Fitting a helical minibinder to TATA-box-binding protein

A phenylalanine stands on a loop at the edge of this binding site, beside a sheet of largely nonpolar side chains. It belongs to the target, the TATA-box-binding protein of Thermococcus, which recognizes promoter DNA. The starting binder is a helical protein of 71 residues.

Target sequence: MLIAMEYKIVNIVVSGHLGSQINLEKLLELDNFSYDPEYYHGGYLRLSNGLSVTIYRTGKYIIPGVKRLEDIEPSFDEMIRYLSKLIDVSNAEKPKIRNLVISGKLEEKLSLEELAIKLPNVEYDPEQFPGLILKFNKSLTVLLFNSGRFVVVGAKSLEEAENAIKKLKKLLKS

Starting binder: EDDEELVEAAAKILSIIDQVFLEYDDPDDEKKLIEEIEKRLQEIMKENPKFSPEIKSIIKFFIRLFRERRQ

Structure prediction before any mutation:
């Protein structure tokens, strides 16, 4: 059963492996690739949709800044199309989601001060930051604001982010 | 007052910080990590001129939280 609540995806980071080590200097033959090892050990491939893929000598690649789940596969396909002109990418892994960030709003306003007393594993210091920080695990964090607005960070799938929202709602009702 | 813009800024800040942590495959150079985070967050400040002038303090707070999250 789908969660019936309003939220939006803020950012998606995906990564994978090209299947072999990469000579980044050879990729400079592509007009849309830049690499300066004195500045950074990875190279950057600019895609036509405005995204940049970071590629490392180990074969690791990262595509940050993706806004929609449906953009993941076309971005991977475009990366492969450019790289296949110069290197063997036949064993490249399809990308996996490493971080999915969503934001949304609960139906009601909250007292973060009361929640900070009541909930474990929270940090709330309004002099430094007006939001309450709730750590569900080492990678999954929720920011919660008095307005009922929230941010989920560190999810590896939309399902995980939605489950975090469900868990948040249950914690607020007890 | 409505906190929509603050929440949107927080979401963008968290997204940028988490992205930089993923890009630093060998995280031994904390100084470069912090410099890159600050650089990208200054770009967000240009896009959102209504933000408090104390954005650096908020950035430092988030950097601390994400360092702890990686442990």
């Amino acid at each position: 059963m789908l969660i019936a609540m309003e939220y939006k995806i803020v950012n998606i980071v995906v990564s994978g492996h090209l299947g072999s080590q990469i000579n980044l200097e050879k990729l400079l033959e592509l007009d849309n690739f830049s690499y300066d090892p004195e500045y950074y050990h990875g190279g950057y491939l600019r895609l036509s949709n405005g995204l940049s893929v970071t590629i490392y000598r180990t074969g690791k690649y990262i595509i940050p800044g993706v806004k929609r789940l449906e953009d993941i596969e076309p971005s991977f396909d475009e990366m492969i199309r450019y790289l296949s002109k110069l290197i063997d990418v036949s064993n490249a892994e399809k990308p996996k989601i490493r971080n999915l960030v969503i934001s949304g709003k609960l139906e009601e306003k909250l007292s973060l001060e009361e929640l900070a007393i009541k909930l474990p594993n929270v940090e709330y210091d309004p002099e430094q930051f007006p939001g309450l920080i709730l750590k569900f695990n080492k990678s999954l964090t929720v920011l919660l604001f008095n307005s009922g607005r929230f941010v989920v960070v560190g999810a590896k799938s939309l399902e995980e982010a939605e489950n975090a929202i469900k868990k948040l709602k249950k914690l607020l009702k007890s | 007052e409505d906190d929509e813009e603050l929440v949107e800024a927080a979401a963008k800040i968290l997204s940028i910080i988490d992205q930089v942590f993923l890009e630093y495959d060998d995280p031994d150079d904390e100084k470069k990590l912090i410099e890159e985070i600050e650089k990208r967050l200054q770009e967000i400040m240009k896009e959102n001129p209504k933000f408090s002038p104390e954005i650096k303090s908020i950035i430092k707070f988030f950097i601390r939280l994400f360092r702890e999250r990686r442990q």

All structures and binding effects described here are computed estimates that only experiments could confirm. The phenylalanine is target F129, and the binder approaches it and the neighboring sheet with its first and third helices. Each candidate is compared with the baseline, the best design so far.

The first candidate, A10->K, is predicted to bind much more weakly. Binder A10, in the first helix, rests against target F129, whereas the lysine version yields no reliable placement on the target. A long, charged side chain probably cannot be accommodated where a methyl group meets an aromatic ring.

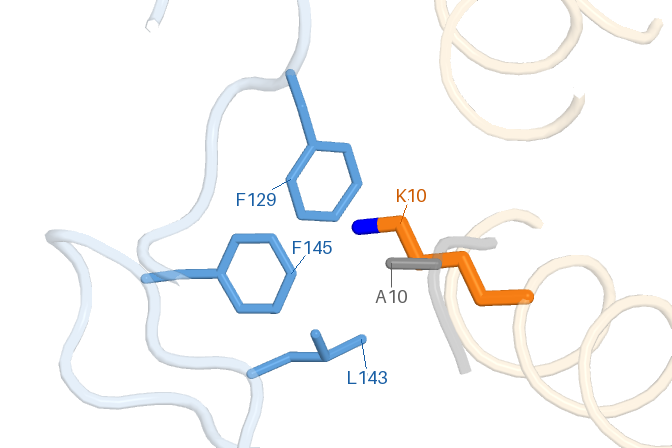
Binder change A10->K near target F129, L143 and F145, with the old side chain gray, the new one orange and target residues blue. Throughout, dashed lines are the polar contacts of just the one model drawn; the discussion ignores those that don't recur across predictions.

E36->D leaves predicted binding about the same. This position in the binder's second helix makes no lasting contact with the target as either acid, so shortening it has little to disturb. The baseline keeps glutamate.

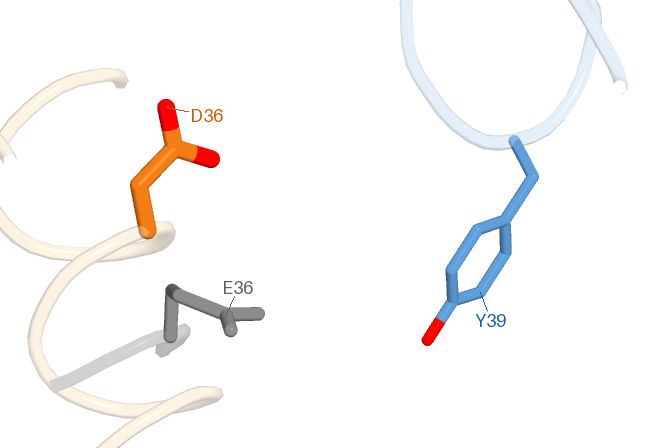
Binder change E36->D, shown with target Y39.

F62->Y is computed to be roughly neutral. In the binder's third helix, either ring lies against target F129 and L143, although binder L65 loses its contact with target I133. The added hydroxyl seems tolerated but brings no new interaction, and it is not kept.

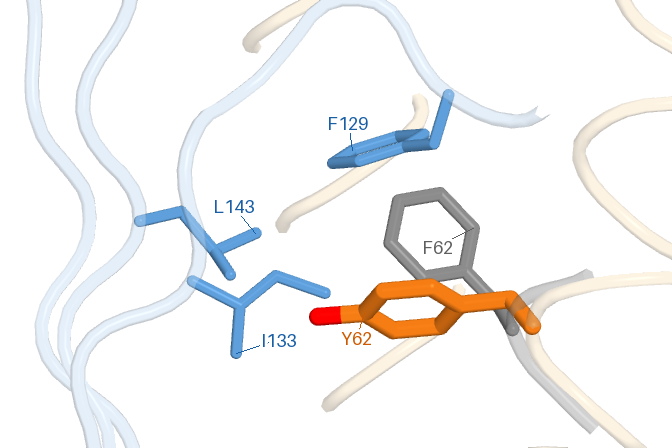
Binder change F62->Y beside target F129, I133 and L143.

With A11->I, the binder is about as likely to bind, by the model. Isoleucine touches target V10 and V151, just as alanine does from this first-helix position. Binder S15 gains a hydrogen bond to target N11, while salt bridges from binder D3 and E8 disappear. These differences may offset one another, and alanine stays.

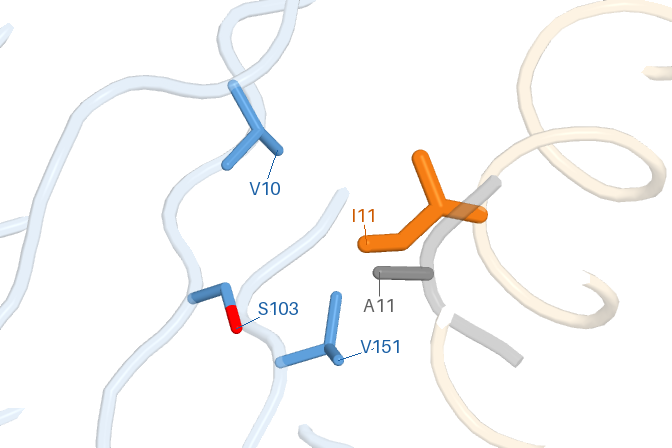
Binder change A11->I among target V10, S103 and V151.

D2->E makes no appreciable difference to predicted binding. Binder D2, in the N-terminal loop, forms a salt bridge with target R149 that the longer glutamate does not maintain. Binder D3 and E4 also pair with that arginine, which may make one acid dispensable. The baseline is unchanged.

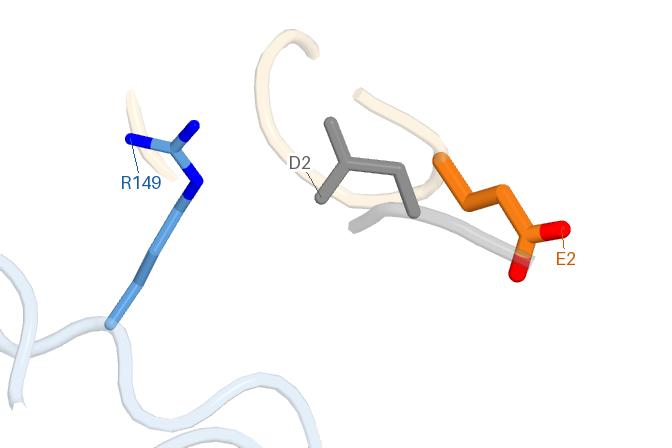
Binder change D2->E near target R149.

The next candidate, L6->Y, is predicted to bind about as tightly as the baseline. Leucine and tyrosine both lean on target P130 from near the start of the first helix. This edge of the site apparently accepts a ring without rewarding it, so leucine remains.

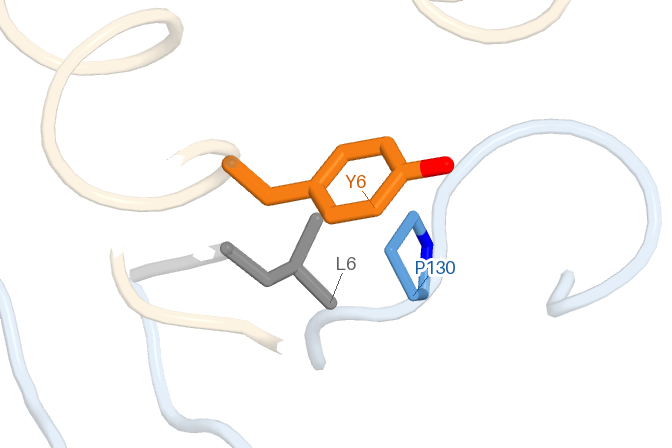
Binder change L6->Y against target P130.

The combination Q19->N/L22->A/R69->M is computed to be favorable. In the first helix, binder Q19 lies against target P64; asparagine keeps that contact and adds hydrogen bonds to target N11 and the backbone of G65. Binder A22 retains leucine's contact with target V13 but lets go of R98. In the third helix, binder M69 still touches target S139, without arginine's hydrogen bond to its backbone.

The binder also shifts. Its D18 now bonds to target N11 and its Y24 meets target Y40, while its A10 leaves target F129. The richer hydrogen bonding is a plausible source of the gain, but no single change can be credited. All three enter the baseline.

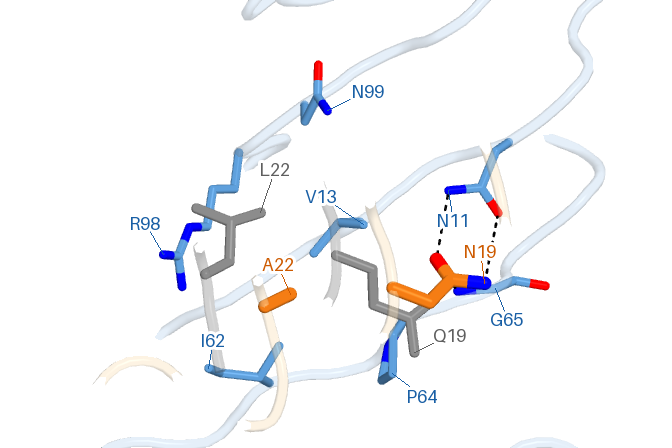
Binder changes L22->A and Q19->N with target N11, V13, P64, G65 and R98.

L65->S is predicted to weaken binding. Binder L65, in the third helix, only grazes target T141 and V153, and serine makes no steady contact at all. The salt bridge from binder R64 to target E123 is also lost. Leucine may help by shielding this part of the sheet or by supporting the helix, which serine does poorly. It is retained.

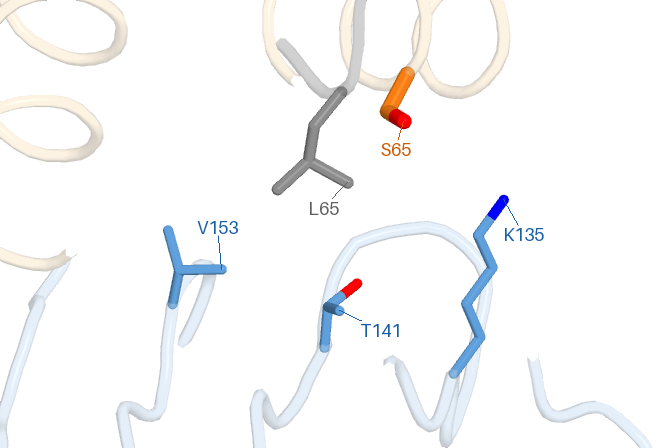
Binder change L65->S near target K135, T141 and V153.

A11->F makes the binder far less likely to bind, by the model. Binder A11 sits against target V10, and with phenylalanine no convincing complex emerges. Since isoleucine was tolerated on the earlier baseline, the space seems to admit some extra bulk but not a large, rigid ring. Alanine is kept.

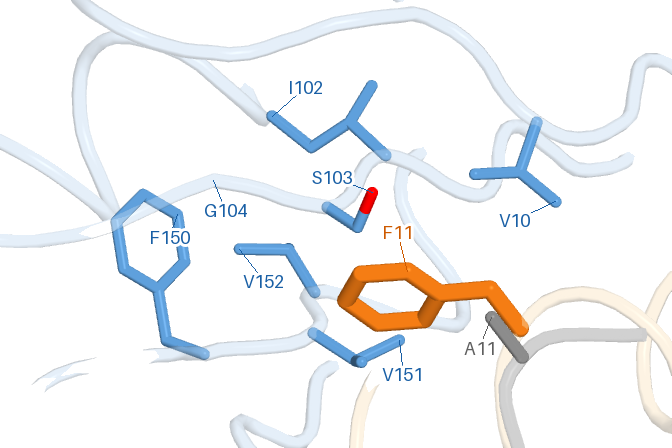
Binder change A11->F, laid onto the earlier design's pose, with target V10, S103, F150 and V151.

F66->L has a roughly neutral computed effect. Binder F66 reaches target V153 from the third helix, and leucine falls short of it. Meanwhile binder L6 and A11 gain contacts with target F145 and V151, respectively. The ring's contact appears replaceable, but the baseline stays as it is.

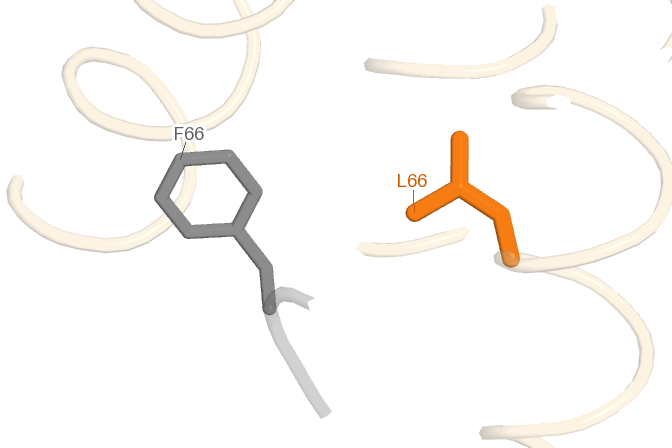
Binder change F66->L, with the old binder laid onto the new pose and no target residue close enough to draw.

The candidate N19->R is predicted to bind far more weakly. Binder N19 nestles against target P64 while bonding to N11 and the G65 backbone; with arginine, the model cannot settle on a bound arrangement. Both glutamine and asparagine fit here, suggesting that arginine is too long or its charge unwelcome. Asparagine remains.

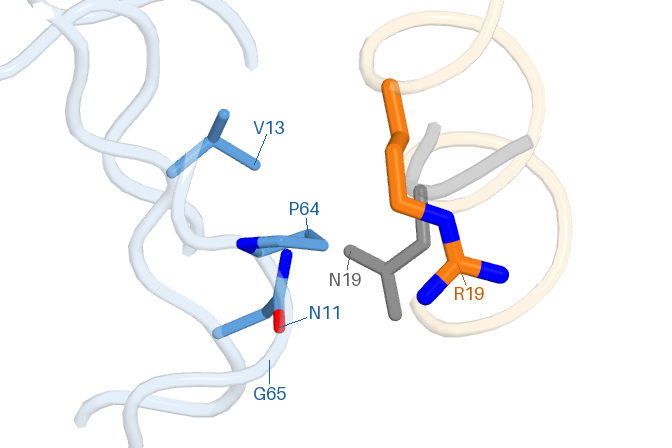
Binder change N19->R among target N11, V13, P64 and G65.

D18->E is computed to be unfavorable. Binder D18, in the first helix, hydrogen-bonds to target N11 and N99, whereas glutamate merely touches N99. The binder shifts, and its N19 and E23 lose their bonds to target G65 and Y40. Because the charge is the same, the extra methylene probably spoils the geometry of this polar cluster. Aspartate is kept.

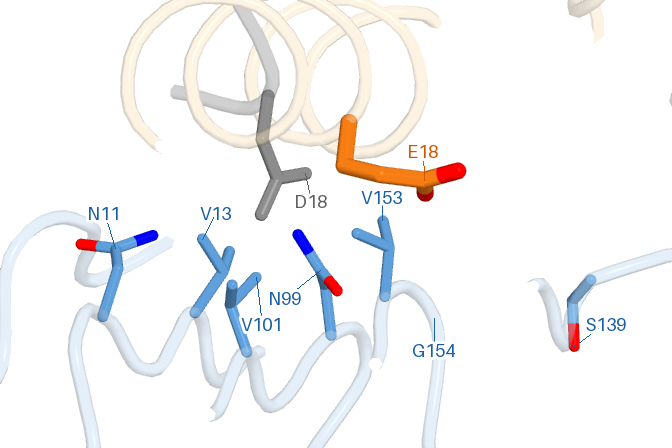
Binder change D18->E with target N11, V13, N99 and V101.

S57->K is predicted to make the binder bind much more tightly. Binder S57, in the third helix, scarcely reaches target Q128. Lysine lies along target E127 and Q128 and donates a hydrogen bond to the E127 backbone. Its length apparently lets it engage the loop leading to target F129, and its positive charge may suit the nearby acid. Although binder R64 loses its salt bridge to target E123, this candidate becomes the baseline.

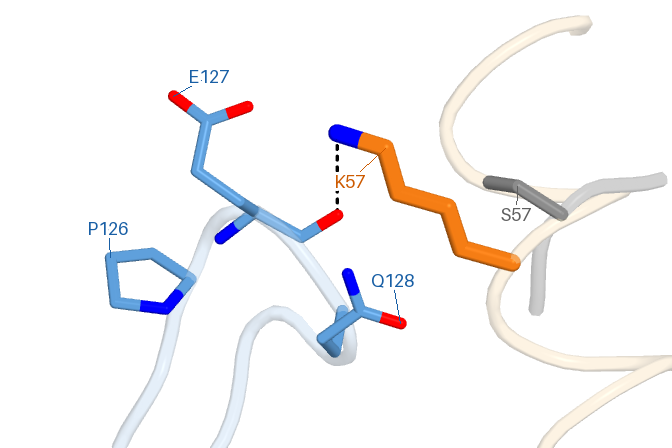
Binder change S57->K beside target P126, E127 and Q128.

Together, E4->D/F62->L/L65->I are computed to be strongly unfavorable. Binder D4 still forms a salt bridge with target R149, but loses glutamate's packing against it. Binder L62 keeps target F129 but gives up L143, and binder I65 touches target I133 in place of V153. Binder D3 also loses its salt bridge to target R149. Poorer coverage of the sheet may contribute, though the individual effects cannot be separated. None is carried forward.

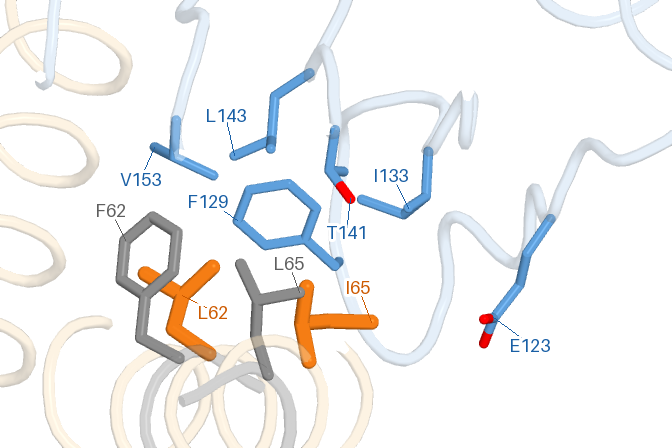
Binder changes L65->I and F62->L with target F129, I133, T141, L143 and V153.

E8->D leaves the binder about as likely to bind, by the model. This first-helix glutamate paired with target K8 in the starting design, but in the present baseline it has no stable partner, and aspartate finds none either. Glutamate stays.

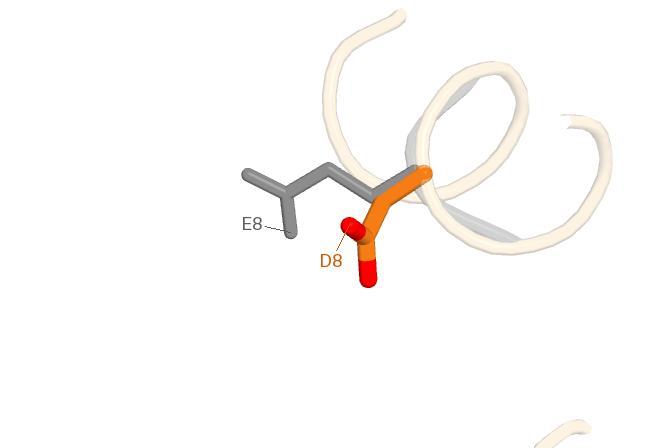
Binder change E8->D, with no target residue close enough to draw.

L14->A is predicted to tighten binding. Binder L14 presses on target V101 and V153 from the middle of the first helix, while alanine only brushes them. Other contacts also disappear, including that of binder M69 with target V153, so the contacts do not explain the gain. Relief of crowding or alanine's strong helix preference might contribute. The change joins the baseline.

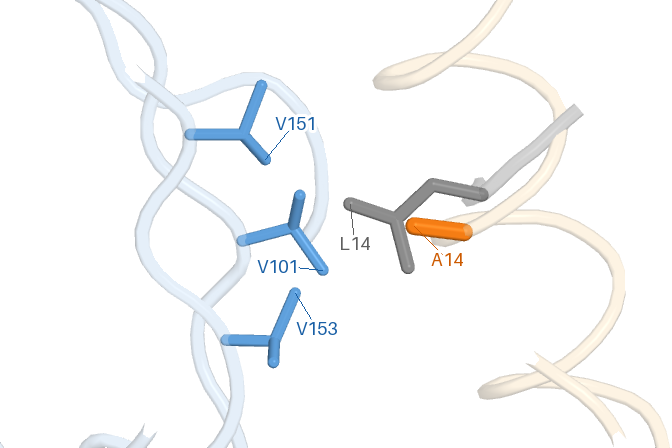
Binder change L14->A facing target V101, V151 and V153.

E23->K is computed to be about neutral. At the end of the first helix, binder E23 touches target P64 and makes backbone-mediated hydrogen bonds with Y40 and Y56. Lysine bonds to and rests on target Y44 instead, while binder D25 takes up the link to target Y56. The region seems able to rearrange around either charge, and glutamate is retained.

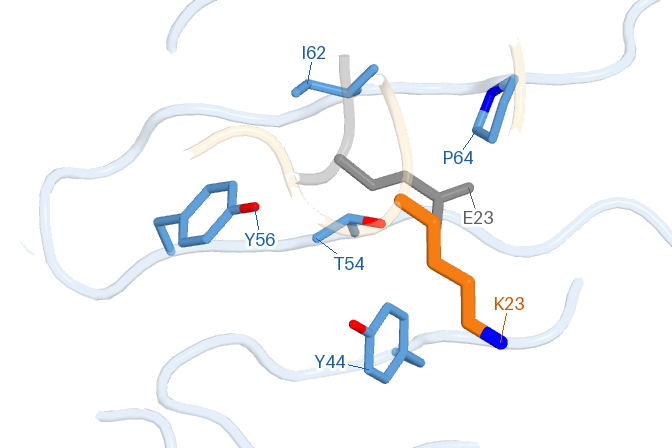
Binder change E23->K with target Y44, Y56, I62 and P64.

The best design overall carries L14->A/Q19->N/L22->A/S57->K/R69->M. It is predicted to bind much more tightly than the starting binder, and its interface is modelled with confidence.

Final binder: EDDEELVEAAAKIASIIDNVFAEYDDPDDEKKLIEEIEKRLQEIMKENPKFSPEIKKIIKFFIRLFREMRQ

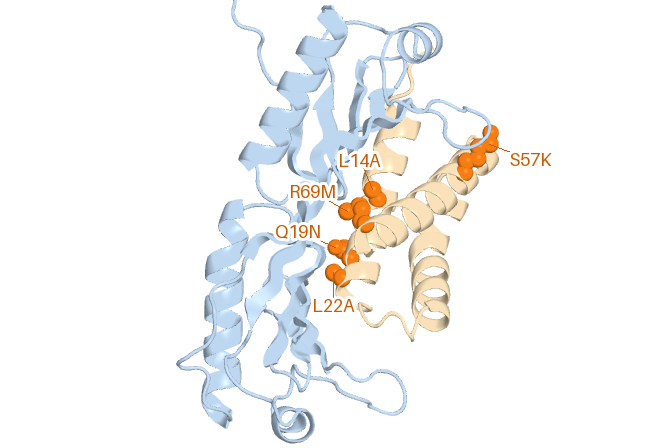
The final complex, with the target pale blue, the binder pale orange and side chains that differ from the start as orange spheres.

The predictions favor a binder that covers the target's nonpolar surface and secures its margins with polar groups of suitable length. Binder I58, F61 and F62 cover target F129, P130, I133 and L143, while binder V7 meets target F145. An aromatic ring, either phenylalanine or tyrosine, suits binder position 62, and leucine is preferred to serine at 65. Along the first helix more bulk is no advantage: alanine serves at binder positions 10, 11 and 22 and is favored over leucine at 14.

Among polar residues, the model favors a short acid at binder position 18 and a neutral amide at 19, facing target N11, N99 and G65. It strongly favors lysine at binder position 57, which in the final complex lies along target E127 and Q128 and bonds to the P126 backbone. N-terminal acids on the binder complement target R149, although the salt bridge from position 2 appears expendable. The binder changes to avoid, by these predictions, are lysine at 10, phenylalanine at 11, glutamate at 18, arginine at 19, serine at 65 and the combination E4->D/F62->L/L65->I.